Mutations in a minibinder against a Tuberaceae ferroxidase

A phenylalanine on a target loop was the most distinctive residue of this site, offering an aromatic ring beside a sheet of mixed hydrophobic and polar side chains. The target was a ferroxidase from the Tuberaceae, possibly a single domain of it, and the binder was a helical protein of 77 residues. All structures and binding outcomes here came from computer prediction, and none was measured.

Target sequence: MFRHTLCRLRPKPTSLILPILTRAIVHRATLPLQLSAKVSSSRFFQPRKFPTQPAPPELLDINLYHKIADESLEILYGAFERLTEDRDDVDVEFNSGVLTFVHPNGTYIINKQPFNKQIWLSSPVSGPKRYDWDGEDWVSARDGSRIKELLEEEIGIKVAFVDLNL

Starting binder: MSRRDQRIAALLVQLRDQLDYLEAFDGDPERLQMMYENIRRMLARAADEVRNPVLAEEVAAKFRRLEEIRRRQQARQ

Modelled complex:
Amino acid sequence: MFRHTLCRLRPKPTSLILPILTRAIVHRATLPLQLSAKVSSSRFFQPRKFPTQPAPPELLDINLYHKIADESLEILYGAFERLTEDRDDVDVEFNSGVLTFVHPNGTYIINKQPFNKQIWLSSPVSGPKRYDWDGEDWVSARDGSRIKELLEEEIGIKVAFVDLNL
Amino acid sequence: MSRRDQRIAALLVQLRDQLDYLEAFDGDPERLQMMYENIRRMLARAADEVRNPVLAEEVAAKFRRLEEIRRRQQARQ
């Protein structure tokens, strides 16, 4: 058995912006801490009313989703492309909504998933991630982490989606 | 392994995750169809680009799995 885990020494630059995202919790209520306090399910002994499927976020228009996702992938592509200017051991390709980044860690795949208006990321280090657009960032419904945080930790690049051409 | 092979191999790993998700998905039929079409499109492009025979067989196997999942989804309707 081998490990792809070589992130032993991540410089964990704490994001300067402590996320004051309480206002930007647009439908991240899929972290239902207290949301279901009134749900009574005594008979099932220990039912987790947690949806295994994320609740649909906003009714984001599919055309707007594609615009946001396409621009987001262009921003990521540009960041990876700039990294290739500094290093010979990485490579990036972007076509048809699929971004492929070859890195010493392994190969990252980042692509659109229109059926649920997400971006999916496959990390050779930390496995699959699924992100929703919350109006400002791509955020995991599973744990609240952001795609930009993964990229900084695993690859060492900083990206921001505030420059979208919407 | 060439850079092309590395990219296709990684894509196939993600497509396995997508197929796992599709197989377990019990949402509405319109979303099912969108997922099916997206997976099929990505597989079709991988089939066009692949040159490594082992990876080509993996692409073919995932096409077969995709069709099997679709048949089961249709039988549920």
């Amino acid at each position: 058995m081998f490990r792809h885990t070589l992130c032993r020494l991540r410089p964990k630059p704490t994001s300067l912006i402590l996320p004051i995202l309480t206002r930007a919790i647009v439908h991240r209520a899929t972290l239902p801490l207290q949301l279901s306090a009134k749900v009574s399910s005594s008979r099932f002994f220990q039912p987790r009313k947690f949806p295994t499927q994320p609740a649909p976020p906003e009714l984001l228009d599919i055309n707007l989703y594609h615009k946001i996702a396409d621009e987001s992938l262009e921003i990521l592509y540009g960041a990876f492309e700039r990294l290739t200017e500094d290093r010979d051991d990485v490579d990036v390709e972007f076509n048809s909504g699929v971004l492929t980044f070859v890195h010493p860690n392994g190969t990252y795949i980042i692509n659109k998933q229109p059926f649920n208006k997400q971006i999916w990321l496959s990390s050779p280090v930390s496995g699959p991630k699924r992100y929703d657009w919350d109006g400002e960032d791509w955020v995991s419904a599973r744990d609240g982490s952001r795609i930009k945080e993964l990229l900084e930790e695993e690859i060492g690049i900083k990206v921001a989606f505030v420059d979208l051409n919407l | 392994m060439s850079r092309r092979d590395q990219r296709i191999a990684a894509l196939l790993v993600q497509l396995r995750d997508q197929l796992d998700y599709l197989e377990a998905f019990d949402g509405d039929p319109e979303r099912l169809q969108m997922m099916y079409e997206n997976i099929r499109r990505m597989l079709a492009r991988a089939a066009d680009e692949v040159r490594n025979p082992v990876l080509a067989e993996e692409v073919a196997a995932k096409f077969r799995r995709l069709e099997e999942i679709r048949r089961r989804q249709q039988a549920r309707q």

In the starting model, the binder's first helix lay across the target's strands, from acidic Asp91 and Glu93 past Ile109 to Trp120. Binder Tyr21, Phe25, Arg31, Met34 and Met35 gathered around the target's loop phenylalanine, Phe115. Each mutant was made from the running best, initially this design.

Mutant 1. Relative to the running best, glutamine 14 to histidine with methionine 35 to leucine made the predicted interaction much weaker. In the first helix, Gln14 had rested on target Ile109 and hydrogen-bonded to Asn111 and Ser122, while Met35 in the second helix had touched Phe115. The mutant could not be placed reliably on the target, so there were no new contacts to explain the loss. Neither mutation was kept.

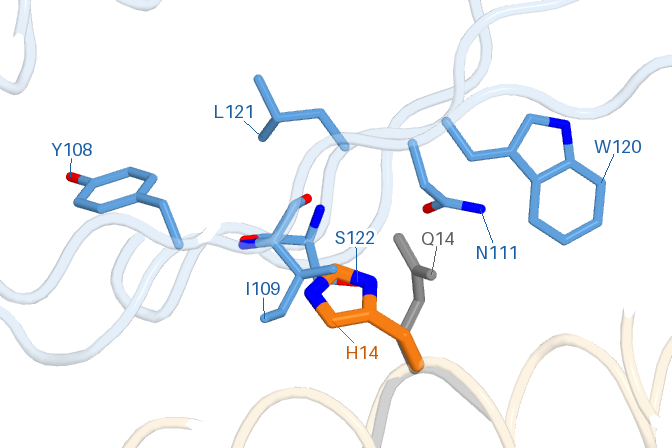
Overlay of glutamine 14 to histidine near target Ile109, Asn111, Trp120 and Ser122, with the old side chain gray, the new one orange and target residues blue. Throughout, dashed lines are the polar contacts of just the one model drawn; the text follows the consensus of the predictions, so the two can differ.

Mutant 2. Glutamine 14 to histidine, now with phenylalanine 25 to tyrosine, made the binder superior to the running best in predicted binding. His14 retained the hydrogen bonds to target Asn111 and Ser122 and extended its packing to Trp120 and Leu121, as might suit a flat ring with polar nitrogens. Loop residue Tyr25 lacked the steady contact that Phe25 had made with Phe115. Binder Gln18 also gained a hydrogen bond to target Asn111, and binder Met42 settled against it. The contacts pointed toward histidine, but the mutations were not separated, and both were carried forward.

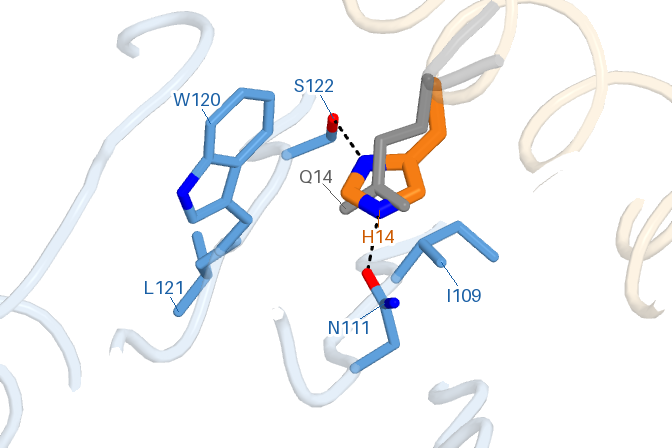
Glutamine 14 to histidine among target Ile109, Asn111, Trp120, Leu121 and Ser122.

Mutant 3. When the binder carried alanine 10 to valine and tyrosine 21 to arginine, its predicted affinity fell sharply. Both sat in the first helix, Ala10 against target Thr107 and Ile109, and Tyr21 against Phe115, Trp120 and Arg130. No dependable complex emerged. Branched valine may have crowded the sheet, or the new arginine may have been repelled by Arg130.

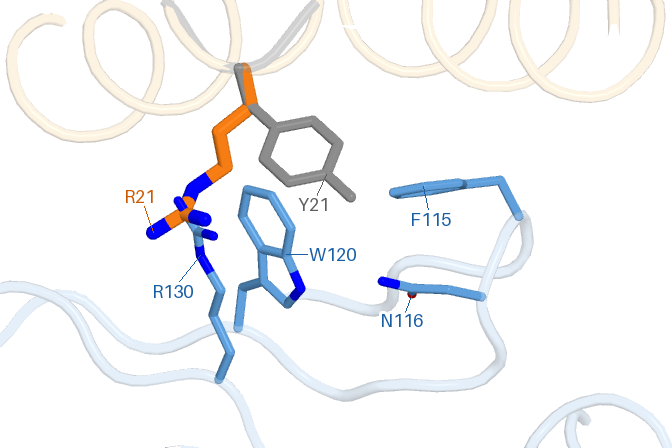
Overlay of tyrosine 21 to arginine near target Phe115, Trp120 and Arg130.

Mutant 4. In the computational screen, arginine 7 to histidine with leucine 11 to lysine was predicted to weaken binding greatly. Arg7 had formed a salt bridge with target Glu93 and lain across Thr100 and Val102, and Leu11, a turn further along, had covered Ile109. The mutant's position was unresolved. Shorter, mostly neutral histidine probably could not replace the salt bridge, and lysine would have brought a charge to a hydrophobic contact.

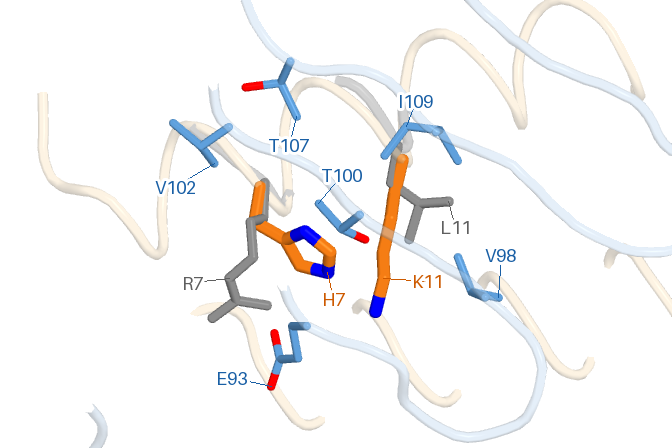
Overlay of arginine 7 to histidine and leucine 11 to lysine near target Glu93, Thr100, Val102 and Ile109.

Mutant 5. Arginine 3 to glutamate was assessed with histidine 14 to glutamine; the binder underperformed the running best by a wide margin in the prediction. Near the start of the first helix, Arg3 had paired with target Asp91, touched Val102 and hydrogen-bonded to the backbone of Asp88. No trustworthy arrangement was found for the mutant. Glutamate plausibly faced repulsion from these acidic residues, while glutamine may have surrendered the broader packing of His14.

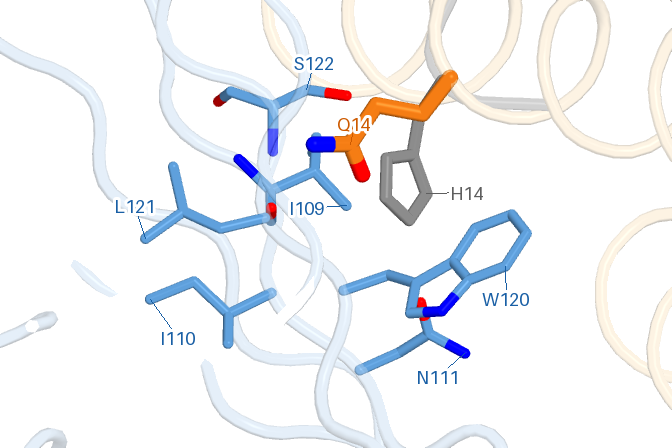
Overlay of histidine 14 to glutamine near target Ile109, Asn111, Trp120 and Ser122.

Mutant 6. What glutamine 18 to asparagine and tyrosine 21 to methionine did, basically, was leave predicted binding as it was. Asn18, in the first helix, kept the hydrogen bond to target Gln113 and the contact with Trp120 but no longer bonded to Asn111. Met21 touched Trp120 alone, giving up Phe115 and Arg130. Binder Arg3 also lost its salt bridge to Asp91, and His14 its contact with Leu121. The thinner interface did not account for the level outcome, and the running best stayed in place.

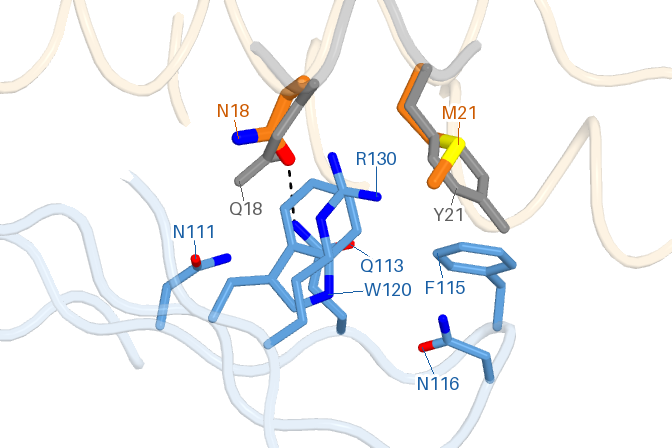
Glutamine 18 to asparagine and tyrosine 21 to methionine near target Asn111, Gln113, Phe115, Trp120 and Arg130.

Mutant 7. Compared with the running best, arginine 7 to tyrosine with alanine 10 to glutamine made the modelled interaction far weaker, with no credible placement of the binder. Tyrosine removed the positive charge facing target Glu93, and glutamine added bulk where alanine had fitted against Thr107 and Ile109. Either could have been responsible, as in the earlier mutants at these positions.

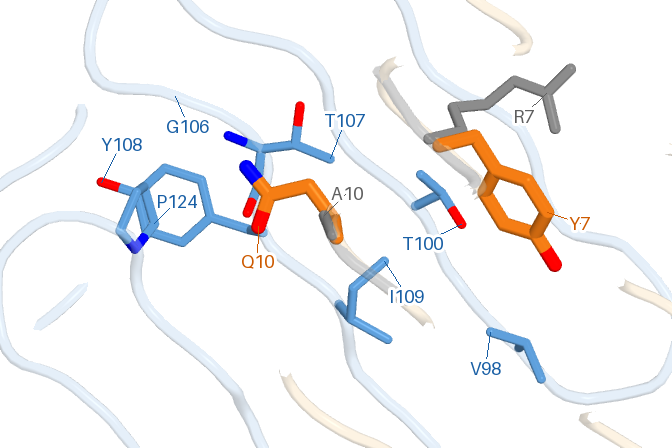
Overlay of arginine 7 to tyrosine and alanine 10 to glutamine near target Thr100, Thr107 and Ile109.

Mutant 8. Histidine 14 to arginine with arginine 31 to lysine left the binder markedly inferior to the running best in expected binding. The prediction did not settle on a complex. A long, charged arginine may have fitted poorly where histidine had lain between target Ile109 and Trp120. In the second helix, lysine preserved the charge of Arg31 but lacked its flat guanidinium group, which may have suited the contact with Phe115.

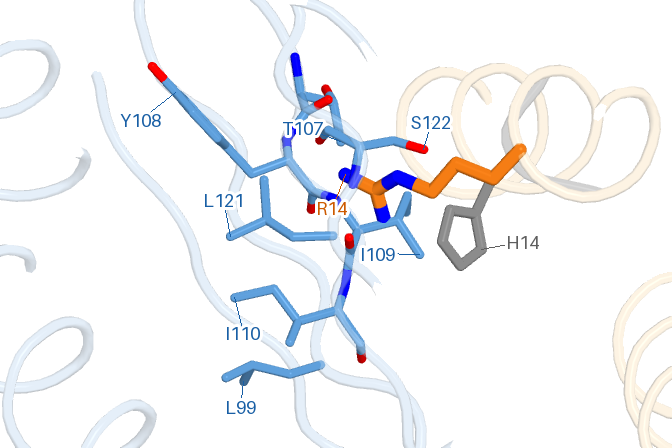
Overlay of histidine 14 to arginine near target Ile109, Leu121 and Ser122.

Mutant 9. With histidine 14 to methionine and glutamine 18 to methionine, the binder's predicted affinity held steady. Met14 lay against target Ile109, Asn111, Trp120, Leu121 and Ser122, and Met18 against Gln113 and Trp120, without the former hydrogen bonds. Binder Leu11 and Met42 lost their contacts with Ile109 and Asn111 respectively, and Asn38 its bond to the backbone of Lys112. Flexible, nonpolar side chains apparently compensated by covering the same surface. The mutations were not adopted.

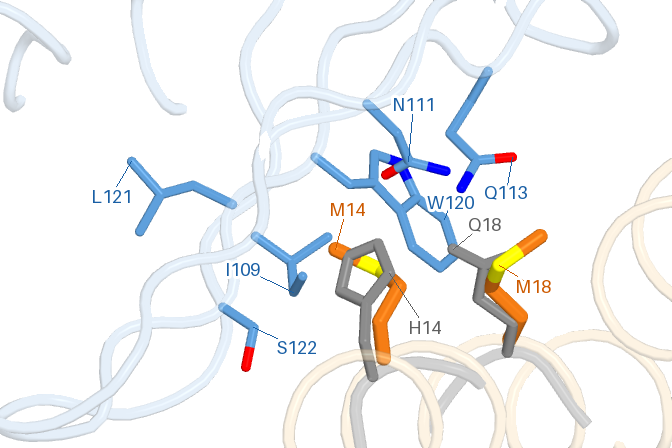
Histidine 14 to methionine and glutamine 18 to methionine near target Ile109, Asn111, Gln113 and Trp120.

Mutant 10. Leucine 11 to methionine with arginine 31 to lysine was predicted to weaken binding severely. Both were conservative mutations, at the contacts with target Ile109 and Phe115 respectively, yet the binder's location became uncertain. Lys31 was shared with mutant 8, which made it a suspect, although it was never tested alone.

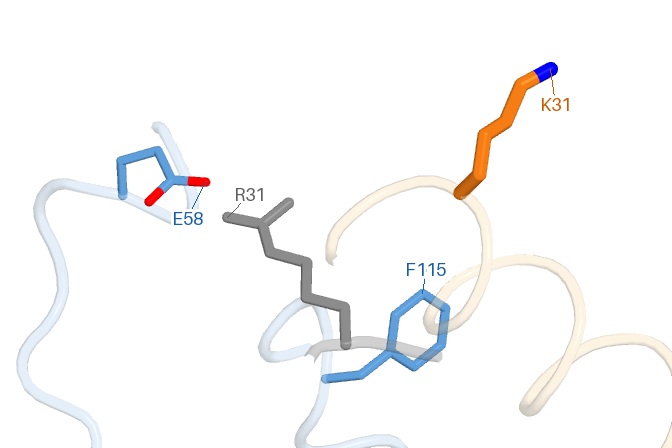
Overlay of arginine 31 to lysine near target Glu58 and Phe115.

Mutant 11. Arginine 3 to phenylalanine was assessed with methionine 35 to leucine; the binder was predicted to outperform the running best. Phe3 gave up the salt bridge to target Asp91 and the bond to the Asp88 backbone but still lay against Asp91 and Val102, and binder Gln6 now reached Val102 too. Leu35 touched Phe115 as methionine had. Nonpolar cover may have served this end of the sheet better than an exposed ion pair, though leucine could also have contributed. Both mutations were carried forward. The running best now held both mutations of mutant 1, so their effect seemed to depend on the rest of the sequence.

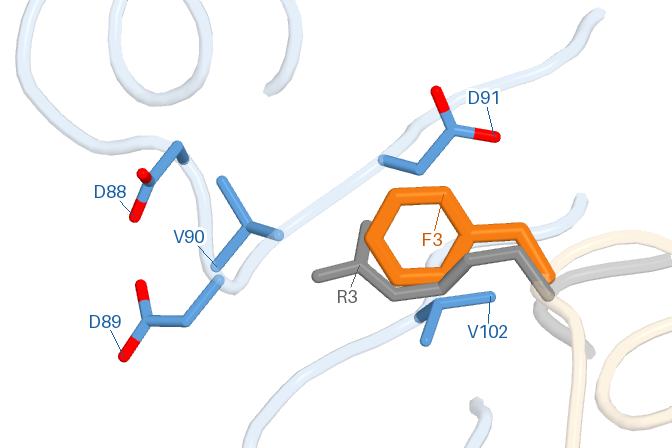
Overlay of arginine 3 to phenylalanine near target Asp88, Asp91 and Val102.

Mutant 12. What phenylalanine 3 to arginine and histidine 14 to glutamine did was reduce predicted binding. Arg3 recovered its polar links to target Asp88 and Asp91, but neither it nor Gln6 touched Val102. Gln14 maintained the hydrogen bonds to Asn111 and Ser122 while losing Trp120 and Leu121, and binder Gln18 lost its bond to Asn111. The double reversal suggested that packing at one or both positions mattered more than the restored salt bridge.

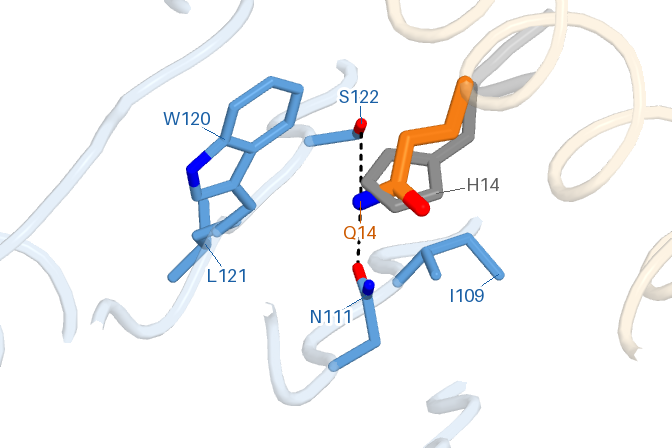
Histidine 14 to glutamine among target Ile109, Asn111, Trp120, Leu121 and Ser122.

Mutant 13. Relative to the running best, glutamine 18 to phenylalanine with glutamate 57 to glutamine made the computed interaction much weaker, and no reliable binding geometry remained. Gln18 had bonded to target Asn111 and Gln113 beside Trp120, whereas Glu57, in the third helix, had no lasting target contact. Since asparagine and methionine had been accommodated at position 18, a bulky, rigid ring seemed the likelier problem.

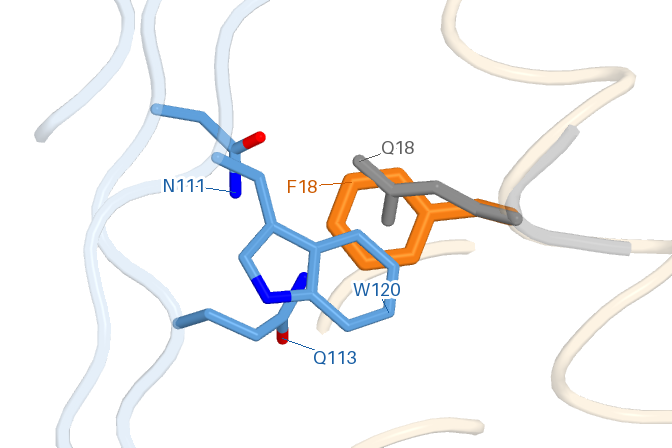
Overlay of glutamine 18 to phenylalanine near target Asn111, Gln113 and Trp120.

Mutant 14. Aspartate 20 to phenylalanine with alanine 47 to lysine left the binder on par with the running best in predicted binding. These positions, in the first and second helices, made no consistent contact with the target before or after, which probably explained why such different side chains were tolerated. Neither was retained.

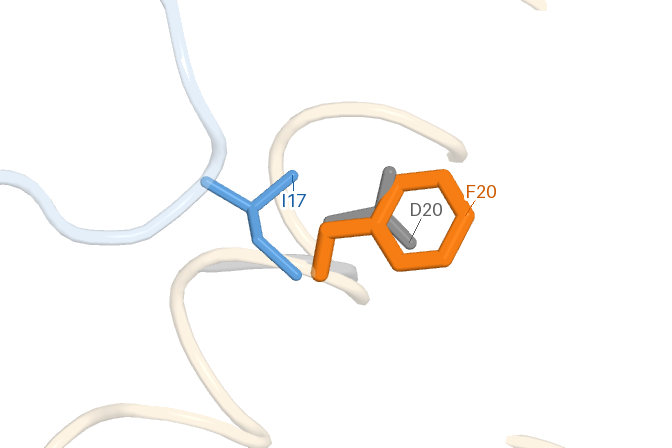
Overlay of aspartate 20 to phenylalanine, with target Ile17.

Mutant 15. Once the binder carried phenylalanine 3 to arginine and aspartate 48 to alanine, its expected affinity dropped steeply, and its placement was no longer dependable. The ring against target Asp91 and Val102 was gone, but Arg3 had been compatible with well-defined complexes before. Asp48, in the second helix, had not steadily touched the target. The contacts therefore did not explain the size of the loss.

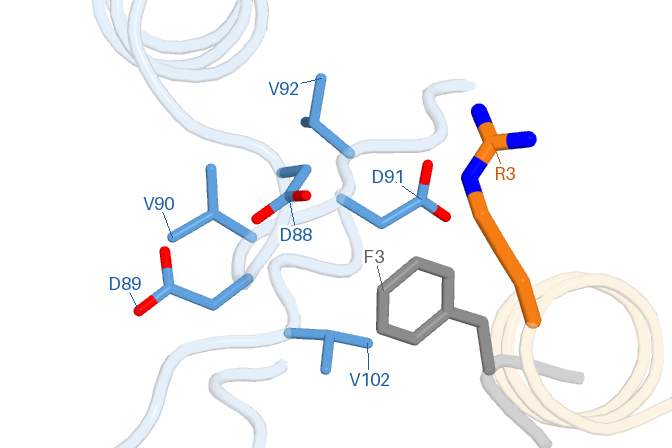
Overlay of phenylalanine 3 to arginine near target Asp88, Asp91 and Val102.

Mutant 16. In the screen, alanine 44 to serine with phenylalanine 63 to arginine was predicted to leave binding essentially unchanged. Neither position, in the second and third helices respectively, engaged the target steadily with either side chain. The running best was kept.

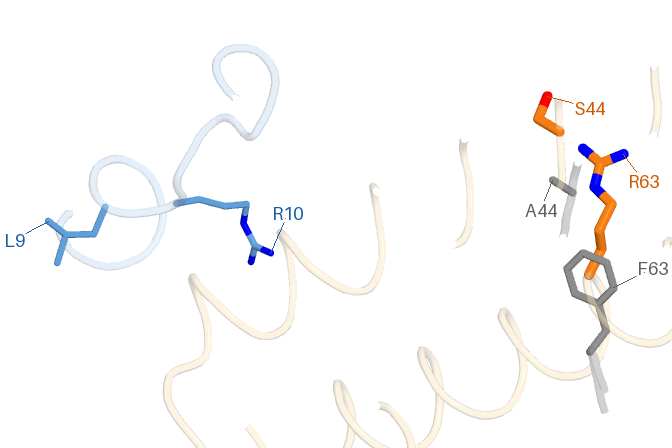
Alanine 44 to serine and phenylalanine 63 to arginine, with target Leu9 and Arg10.

The best design overall was mutant 11, carrying Phe3, His14, Tyr25 and Leu35. Its predicted binding was far better than that of the starting design, and its interface was modelled with confidence.

Final binder: MSFRDQRIAALLVHLRDQLDYLEAYDGDPERLQMLYENIRRMLARAADEVRNPVLAEEVAAKFRRLEEIRRRQQARQ

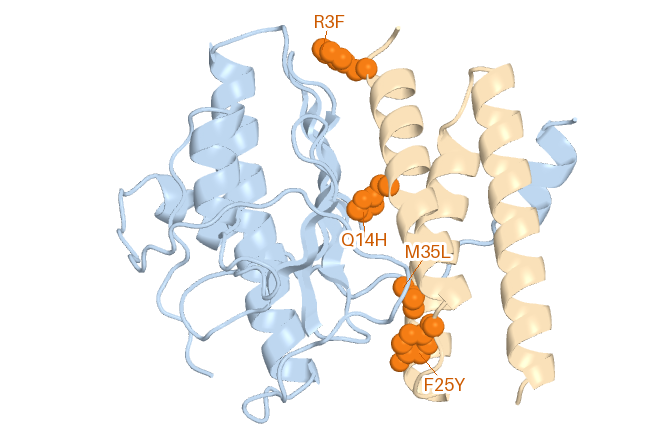
The final complex, with the target pale blue, the binder pale orange and the side chains that differed from the start as orange spheres.

The predictions favored a first helix fitted closely along the target's sheet, bearing in mind that mutations were always tested in pairs. That meant phenylalanine at binder position 3 against Val102, arginine at 7 reaching Asp91 and Glu93, and a small alanine at 10 with leucine at 11 over Ile109. Position 14 suited an uncharged side chain reaching Trp120 and Leu121, either histidine with its hydrogen bonds or, alongside Met18, methionine. Position 18 accepted an amide or a flexible methionine beside Gln113.

In the final model, binder Tyr21, Tyr25, Arg31, Met34 and Leu35 surrounded target Phe115, with methionine a tolerated alternative at 21. The second helix added Asn38 bonded to Gln113, Met42 against Val98 and Asn111, and Arg45 paired with Glu93. The predictions argued against an acid at 3, loss of arginine at 7 or 31, larger residues at 10, replacement of Leu11, arginine at 14 or 21, and phenylalanine at 18. Mutations away from the interface brought no predicted gain.